Designing a nanobody against a Flavobacterium SRPBCC domain-containing protein

The target, an SRPBCC domain-containing protein from Flavobacterium sp.: MTTVSTTIKNKTVAEVWEFFTNPKHVINWNFAGEDWHCPKAENQLEVGKSFTYRMEAKDGESGFNFTGIYTEIEPFSKINYVLADERKILITFTEIENGIEIIEKFDPENENPENLQQEGWQMILNNLKKYIEKN

The starting nanobody, numbered sequentially rather than by an antibody scheme: EVQLVESGGGLVQAGESLRLSCAASGSILSIYDVGWYRQPPGKQREGVAAIGPTGITWYAESVKGRFAISKANAKNTVYLQMNSLRPEDTAVYYCKVWRFTVSYWGQGTQVTVSS

Predicted complex (target, then binder):
């Protein structure tokens, strides 16, 4: 599995959870790079239910839906889900000395280089940090 | 729609160099990951080299130190410099751009390396 992480300052884990899971917030951070945006998000945060986040290039030429099905949820602590091809994503939220640590572990796909996949996932987490710490 | 056109393939002798180019429609190389893939005769397509929008690169182990990927965003073009070519580098070389599940492929250019 590939790992990305960030640390959120000056927020409680409940606040970070809200920013991470509520579609009204997800649309502001769930994209990799400033040439992309997330115009729509839907999330049923229950085991066996799904989320769908629409991601689009700002040039209007490309877009896709990012969809997962939840396999485990421990409120304020853990979110696990799978993609359509059964690749796993494991997310933890941990209170640490200087804030909230978010760790995402994911199964990379085998067609494209893993380090470029990791960069994309890390860029999204960096957007999340920026968004949370401004609000 | 994204369009990709490869050029620069051909027949060369082992030890020689070749430079592939991939011209992309629109200003897309700052938006997508881009790379070169190849399909050797009778084998599955495999990754060769890639470069992300921020400039992070990747190379297959078999080409490290011999091949170099680069891009010129102002020209909307990605390059693959192939040095010290070997007969096992013989393949159809494809340009690809992608972001998660979205991808676009070129039609490919043949590279043949004779011994």
């Amino acid at each position: 599995m590939t790992t990305v992480s960030t640390t959120i300052k000056n927020k409680t884990v409940a606040e970070v959870w809200e920013f991470f899971t509520n579609p009204k917030h997800v649309i502001n951070w769930n994209f990799a790079g400033e040439d992309w945006h997330c115009p729509k998000a839907e999330n049923q945060l229950e085991v066996g239910k799904s989320f769908t986040y629409r991601m689009e290039a700002k040039d209007g030429e490309s877009g896709f839906n990012f969809t997962g099905i939840y396999t485990e949820i421990e409120p304020f602590s853990k979110i696990n889900y799978v993609l359509a091809d059964e690749r796993k994503i494991l997310i933890t939220f941990t209170e640490i000395e200087n804030g909230i640590e978010i760790i995402e572990k994911f199964d990379p796909e085998n067609e494209n280089p893993e380090n470029l996949q990791q960069e994309g996932w890390q860029m999204i987490l960096n957007n999340l940090k920026k968004y949370i710490e401004k609000n | 729609e994204v369009q990709l056109v490869e050029s620069g393939g051909g027949l060369v002798q082992a030890g020689e160099s070749l430079r592939l180019s991939c011209a992309a429609s629109g200003s897309i190389l700052s938006i997508y990951d881009v790379g070169w893939y190849r399909q050797p005769p009778g084998k599955q397509r495999e990754g060769v080299a890639a470069i992300g929008p921020t400039g992070i690169t990747w190379y297959a182990e078999s080409v490290k130190g011999r091949f170099a990927i680069s891009k010129a965003n102002a020209k909307n073009t990605v390059y693959l410099q192939m040095n010290s070519l070997r007969p096992e580098d013989t393949a159809v070389y494809y340009c690809k751009v992608w972001r998660f599940t979205v991808s676009y492929w070129g039609q490919g250019t043949q590279v043949t390396v004779s011994s």

All structures and outcomes here are computed predictions, untested by experiment.

1. What happens with aspartate in place of the binder's Arg99? In the parent, the best design so far, this CDR3 arginine hydrogen-bonds to the backbone of target Ala32 and rests against Trp36. The modelled interaction gets much weaker. Asp99 touches target Phe64 instead, and some CDR1 contacts disappear. Aspartate is probably too short, and it cannot donate arginine's hydrogen bond.

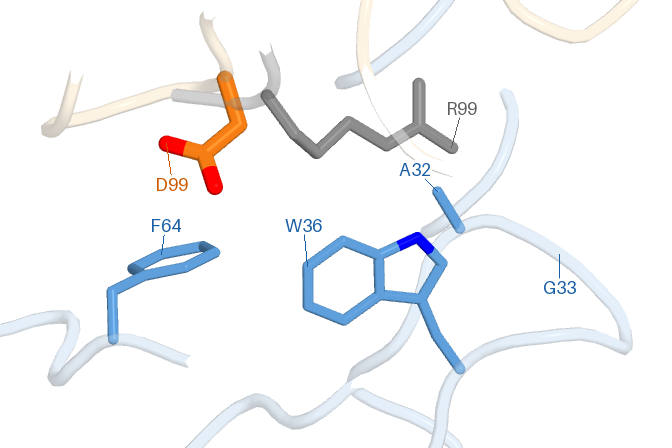
Aspartate in place of Arg99 near target Ala32, Trp36 and Phe64, with the old side chain gray, the new one orange and target residues blue. The close-ups each come from a single predicted structure, whose polar contacts are dashed; only those that persist from model to model count as bonds in the text.

2. How does the binder fare with glutamate in place of Tyr104, a CDR3 residue hydrogen-bonded to target Ser62? It is far inferior by the score. Glu104 finds no lasting contact, and its charge may sit badly near target Glu61.

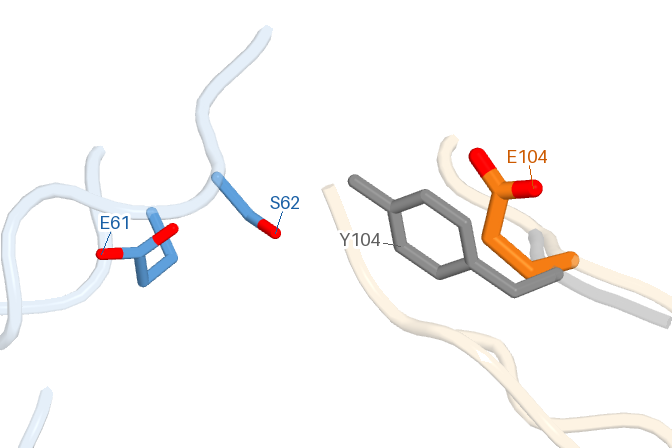
Glutamate in place of Tyr104, with target Glu61 and Ser62.

3. What about arginine in place of Ile31 together with leucine in place of Asp33, both in CDR1? Ile31 lies against target Asp35, Trp36 and Asp59, with a backbone hydrogen bond to Trp36. Asp33 touches target Leu116, near the like-charged Glu119. The pair is predicted to be very damaging. The binder cannot be placed with confidence, so contacts offer no explanation, and neither change can be singled out.

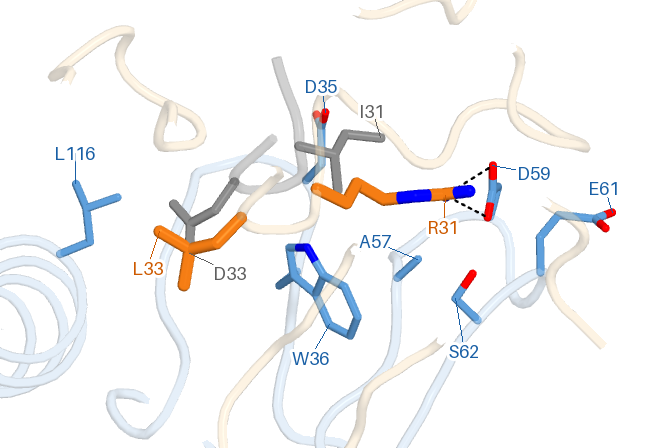
Arginine in place of Ile31 and leucine in place of Asp33, with target Asp35, Trp36, Asp59 and Leu116.

4. What does tryptophan in place of the binder's Asp33 do? Here the residue beside target Leu116 and Glu119 changes alone. The modelled interaction weakens sharply. Trp33 spreads over target Leu116, Glu119, Gly120 and Met123 and forms hydrogen bonds, but binder Ile31 and Tyr32 lose contacts with Trp36, and framework Tyr37 loses its bond to Asn112. The bulky ring seems to gain its contacts by displacing others.

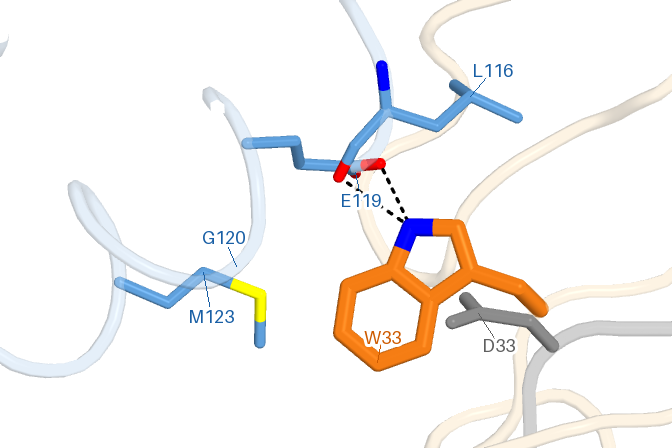
Tryptophan in place of Asp33, with target Leu116, Glu119, Gly120 and Met123.

5. What follows from glycine in place of Ser30 and alanine in place of Val102? Ser30, in CDR1, only grazes target Asp35, while Val102, in CDR3, leans on Phe64. The variant is inferior by the score. Gly30 has no stable contact, and Ala102 still reaches Phe64. A looser loop or a smaller hydrophobic surface could be responsible, but the trial cannot separate them.

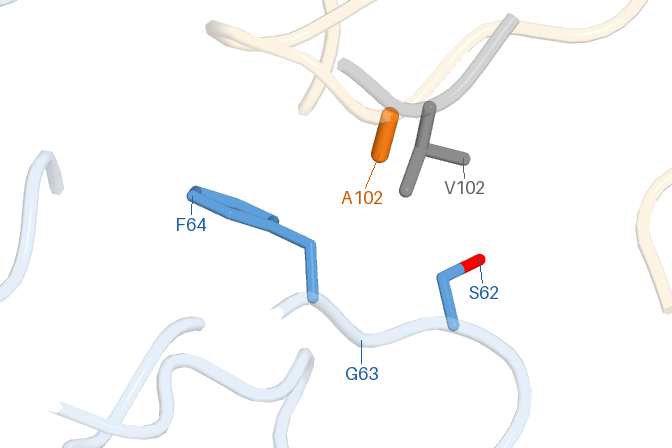
Alanine in place of Val102, with target Ser62, Gly63 and Phe64.

6. How does lysine in place of the binder's Val102 behave at that contact with target Phe64? It is predicted to be strongly damaging. Lys102 still meets the ring, but binder Tyr104 loses its hydrogen bond to Ser62. A long, charged side chain probably fits this aromatic surface less well than compact valine.

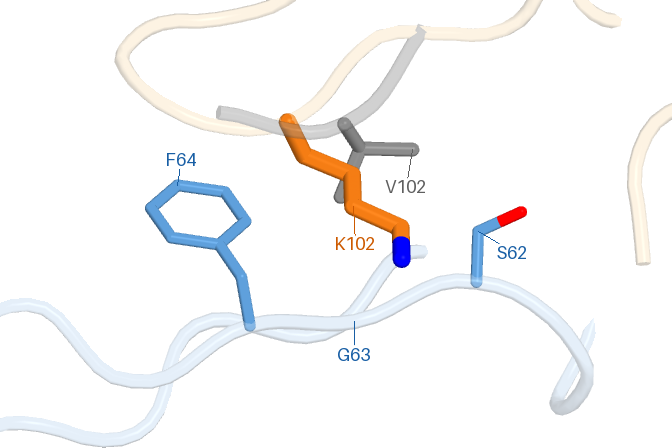
Lysine in place of Val102, with target Ser62, Gly63 and Phe64.

7. What if the binder takes tryptophan in place of Asp33 along with asparagine in place of Phe100? Asp33 touches target Leu116, and Phe100, in CDR3, touches Phe64. The design falls far below the parent by the score, and no reliable binding position emerges. Trp33 alone was already costly but still had a defined position, which hints that losing the Phe100 ring adds to the trouble.

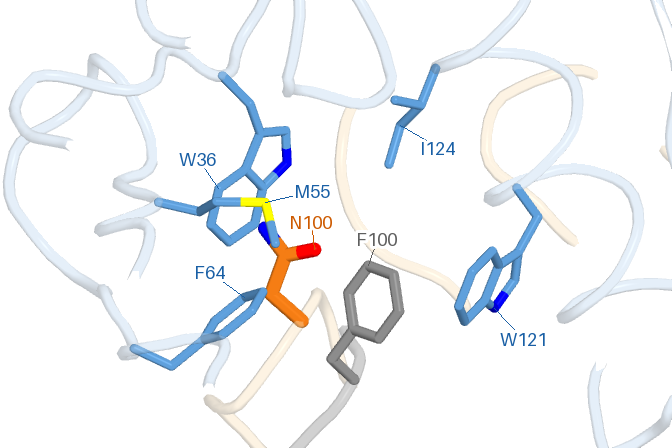
Asparagine in place of Phe100, overlaid on the parent's pose, with target Trp36, Met55, Phe64, Trp121 and Ile124.

8. What comes of asparagine in place of Tyr104, the binder's link to target Ser62? The modelled interaction gets weaker, though less severely than with glutamate. Asn104 likewise makes no steady contact. Both replacements probably lack tyrosine's reach, and glutamate may pay extra for its charge.

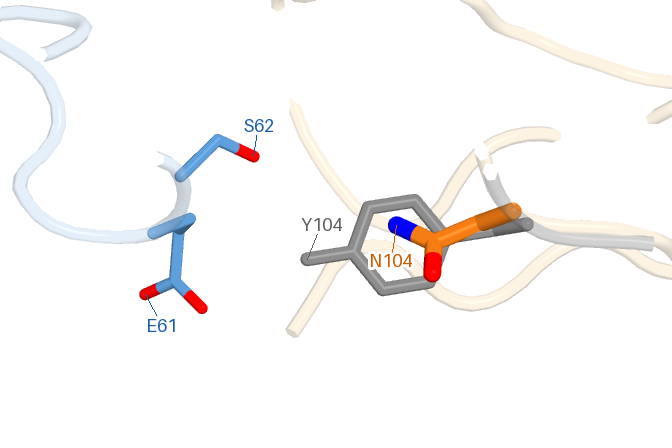
Asparagine in place of Tyr104, with target Glu61 and Ser62.

9. What is the effect of tyrosine in place of the binder's Phe100, which adds just a hydroxyl to the ring touching target Phe64? The prediction is a heavy loss. Tyr100 contacts target Met55, Phe64 and Ile124, all hydrophobic, and shows no hydrogen bond. The likely cost is burying a polar group without a partner.

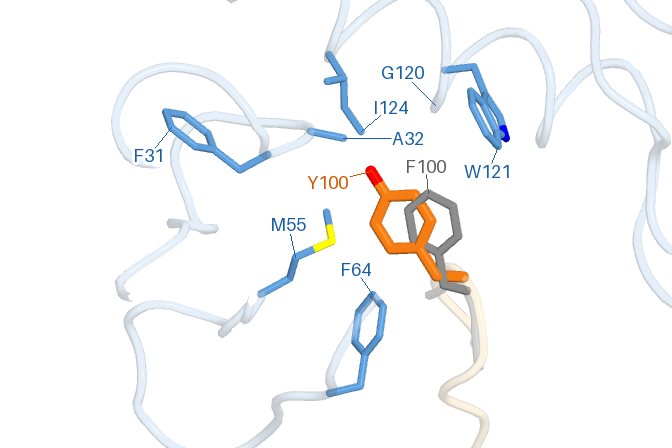
Tyrosine in place of Phe100, with target Met55, Phe64, Trp121 and Ile124.

10. How do tyrosine in place of Trp98 and methionine in place of Phe100 work together in CDR3? Trp98 covers target Asn112, Pro113 and Leu116, and Phe100 meets Phe64. The combination is greatly inferior by the score, and the binder's placement becomes uncertain. Both changes give up aromatic surface, which may matter, but their separate effects are unknown.

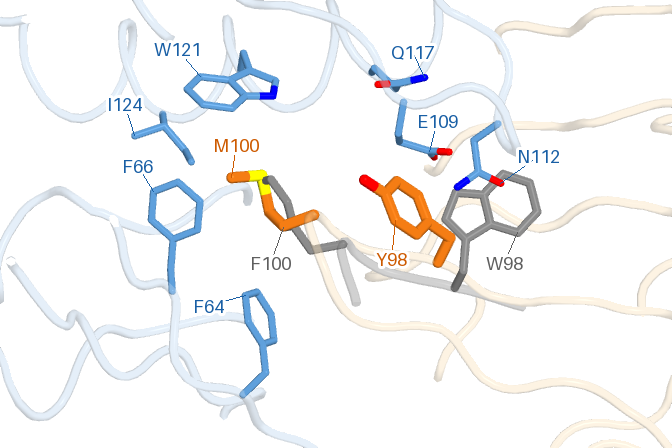
Tyrosine in place of Trp98 and methionine in place of Phe100, with target Phe64, Asn112, Trp121 and Ile124.

11. What happens with proline in place of Ala50, the CDR2 residue that sits against target Pro113? The change is predicted to be highly damaging, and leaves no dependable pose to inspect. Proline restricts the backbone and lacks an amide hydrogen, so it may distort the nanobody's own strand.

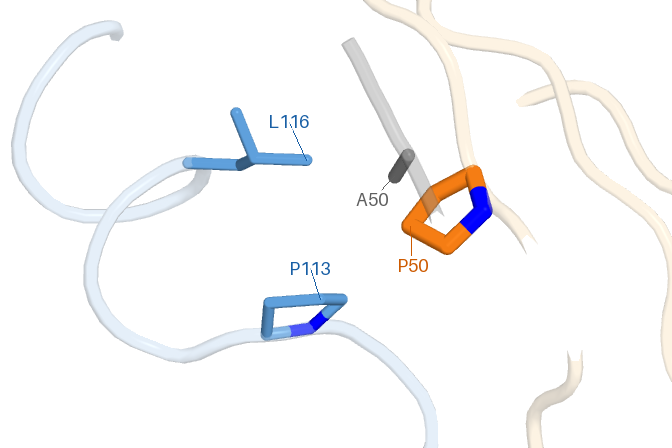
Proline in place of Ala50, with target Pro113 and Leu116.

12. What about lysine in place of the binder's Ile31, which touches target Asp35, Trp36 and Asp59? The modelled interaction gets stronger, and this design becomes the parent. Lys31 keeps the backbone bond to Trp36 and the contact with Asp35, and adds a salt bridge to Asp59. A positive charge plausibly suits this acidic rim. Charge alone therefore seems unlikely to explain trial 3, where arginine's shape or Leu33 may have interfered. Elsewhere, binder Arg99 pairs with Glu119 as Thr54 lets go of it.

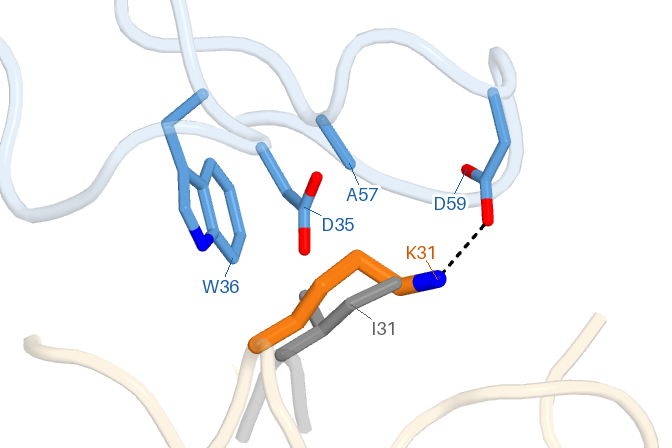
Lysine in place of Ile31, with target Asp35, Trp36, Ala57 and Asp59.

13. How does the new parent respond to serine in place of Tyr32? This CDR1 tyrosine lies against target Trp36 and hydrogen-bonds to Ser62. The variant is much inferior by the score. Ser32 hardly reaches Trp36 and no longer bonds to Ser62. Serine keeps a hydroxyl, but apparently needs the ring both to position it and to cover the tryptophan.

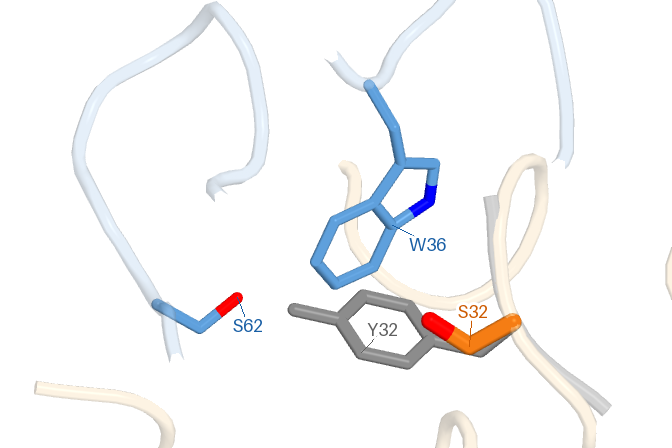
Serine in place of Tyr32, with target Trp36 and Ser62.

14. What do serine in place of Gly52 and leucine in place of Ile56 bring to CDR2? Gly52 just brushes target Leu116, and Ile56 touches Glu119. The pair is predicted to be advantageous, and both changes are carried forward. Ser52 contacts Leu116 and hydrogen-bonds to Glu119, while Leu56 lies along Asn115, Leu116 and Glu119. Binder Thr54 regains its bond to Glu119 as Arg99 releases it. The loop seems to fit this helix more closely, though neither change can claim the credit alone.

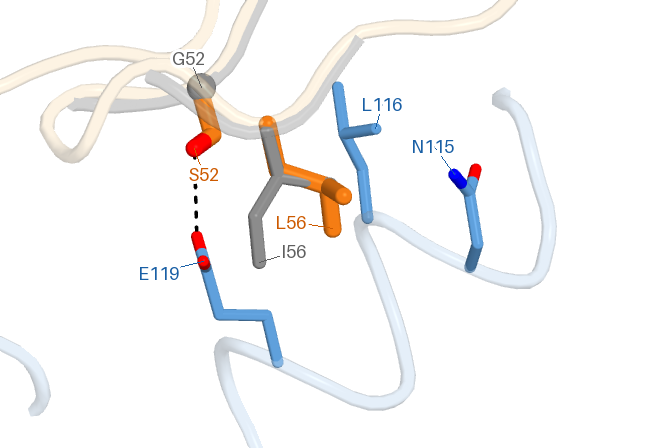
Serine in place of Gly52 and leucine in place of Ile56, with target Asn115, Leu116 and Glu119.

15. What is the result of glutamate in place of Thr101, a CDR3 residue in only faint contact with target Phe64? It is superior by the score and joins the parent. Glu101 rests against Phe64, and binder Tyr32 gains a hydrogen bond to Glu61. The longer side chain may cover the ring better, but the contacts show no role for its charge.

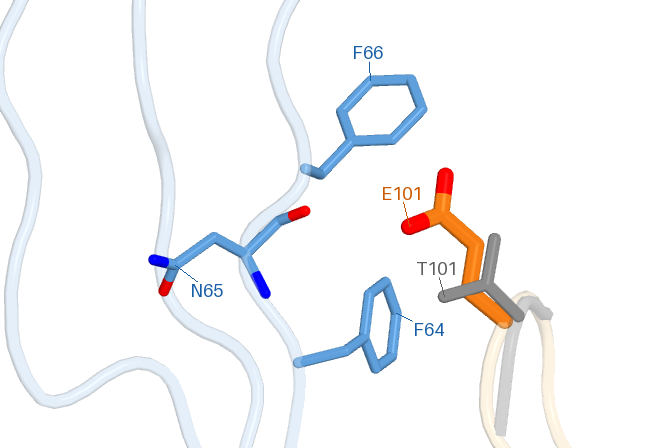
Glutamate in place of Thr101, with target Phe64, Asn65 and Phe66.

16. What changes with arginine in place of the binder's Ser30, which now hydrogen-bonds to target Asp35? The change is predicted to be tolerated, scoring about the same, and the parent keeps its serine. Arg30 forms a salt bridge with Asp35, perhaps simply trading one polar contact for another of similar worth.

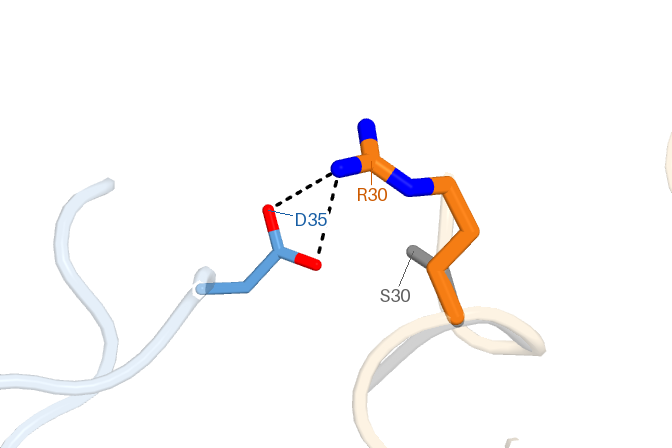
Arginine in place of Ser30, with target Asp35.

The best design comes from trial 15 and carries Lys31, Ser52, Leu56 and Glu101. It is far superior to the start by the score, and its interface is predicted with confidence.

Its sequence: EVQLVESGGGLVQAGESLRLSCAASGSILSKYDVGWYRQPPGKQREGVAAISPTGLTWYAESVKGRFAISKANAKNTVYLQMNSLRPEDTAVYYCKVWRFEVSYWGQGTQVTVSS

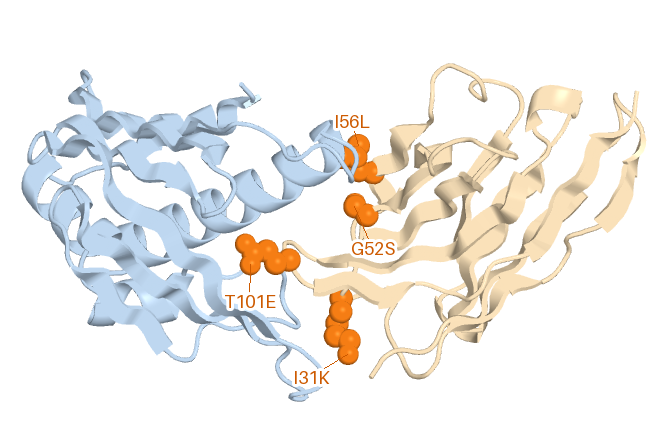
The whole final complex, with the target pale blue, the binder pale orange and side chains that differ from the start as orange spheres.

The predictions favor a binder that meets acidic edges with suitable partners and keeps its aromatic contacts intact. In CDR1, that means lysine at 31 for target Asp59 and Glu61, tyrosine at 32 for Trp36 and Ser62, and a hydrogen-bond donor at 30 for Asp35. In CDR3, they favor Arg99 against target Ala32 and Trp36, and Phe100 in the hydrophobic patch of Phe64, Trp121 and Ile124, with Glu101 and compact Val102 also covering Phe64. Tyrosine is preferred at 104, although its bond to Ser62 is absent from the final model.

Along the target's helix, small hydroxyl side chains at binder positions 52 and 54 bond to Glu119, and Leu56 covers Leu116. Binder Ala50, Trp58 and Trp98 surround target Pro113, while Tyr37 and Lys96 hold Glu111 and Asn112, though most of these were never varied.

The predictions argue against tryptophan at 33, proline at 50, aspartate at 99, a polar group at 100, lysine at 102, and losing the tyrosine at 32 or 104. Extra contacts appear to help only when they leave the rest of the fit in place.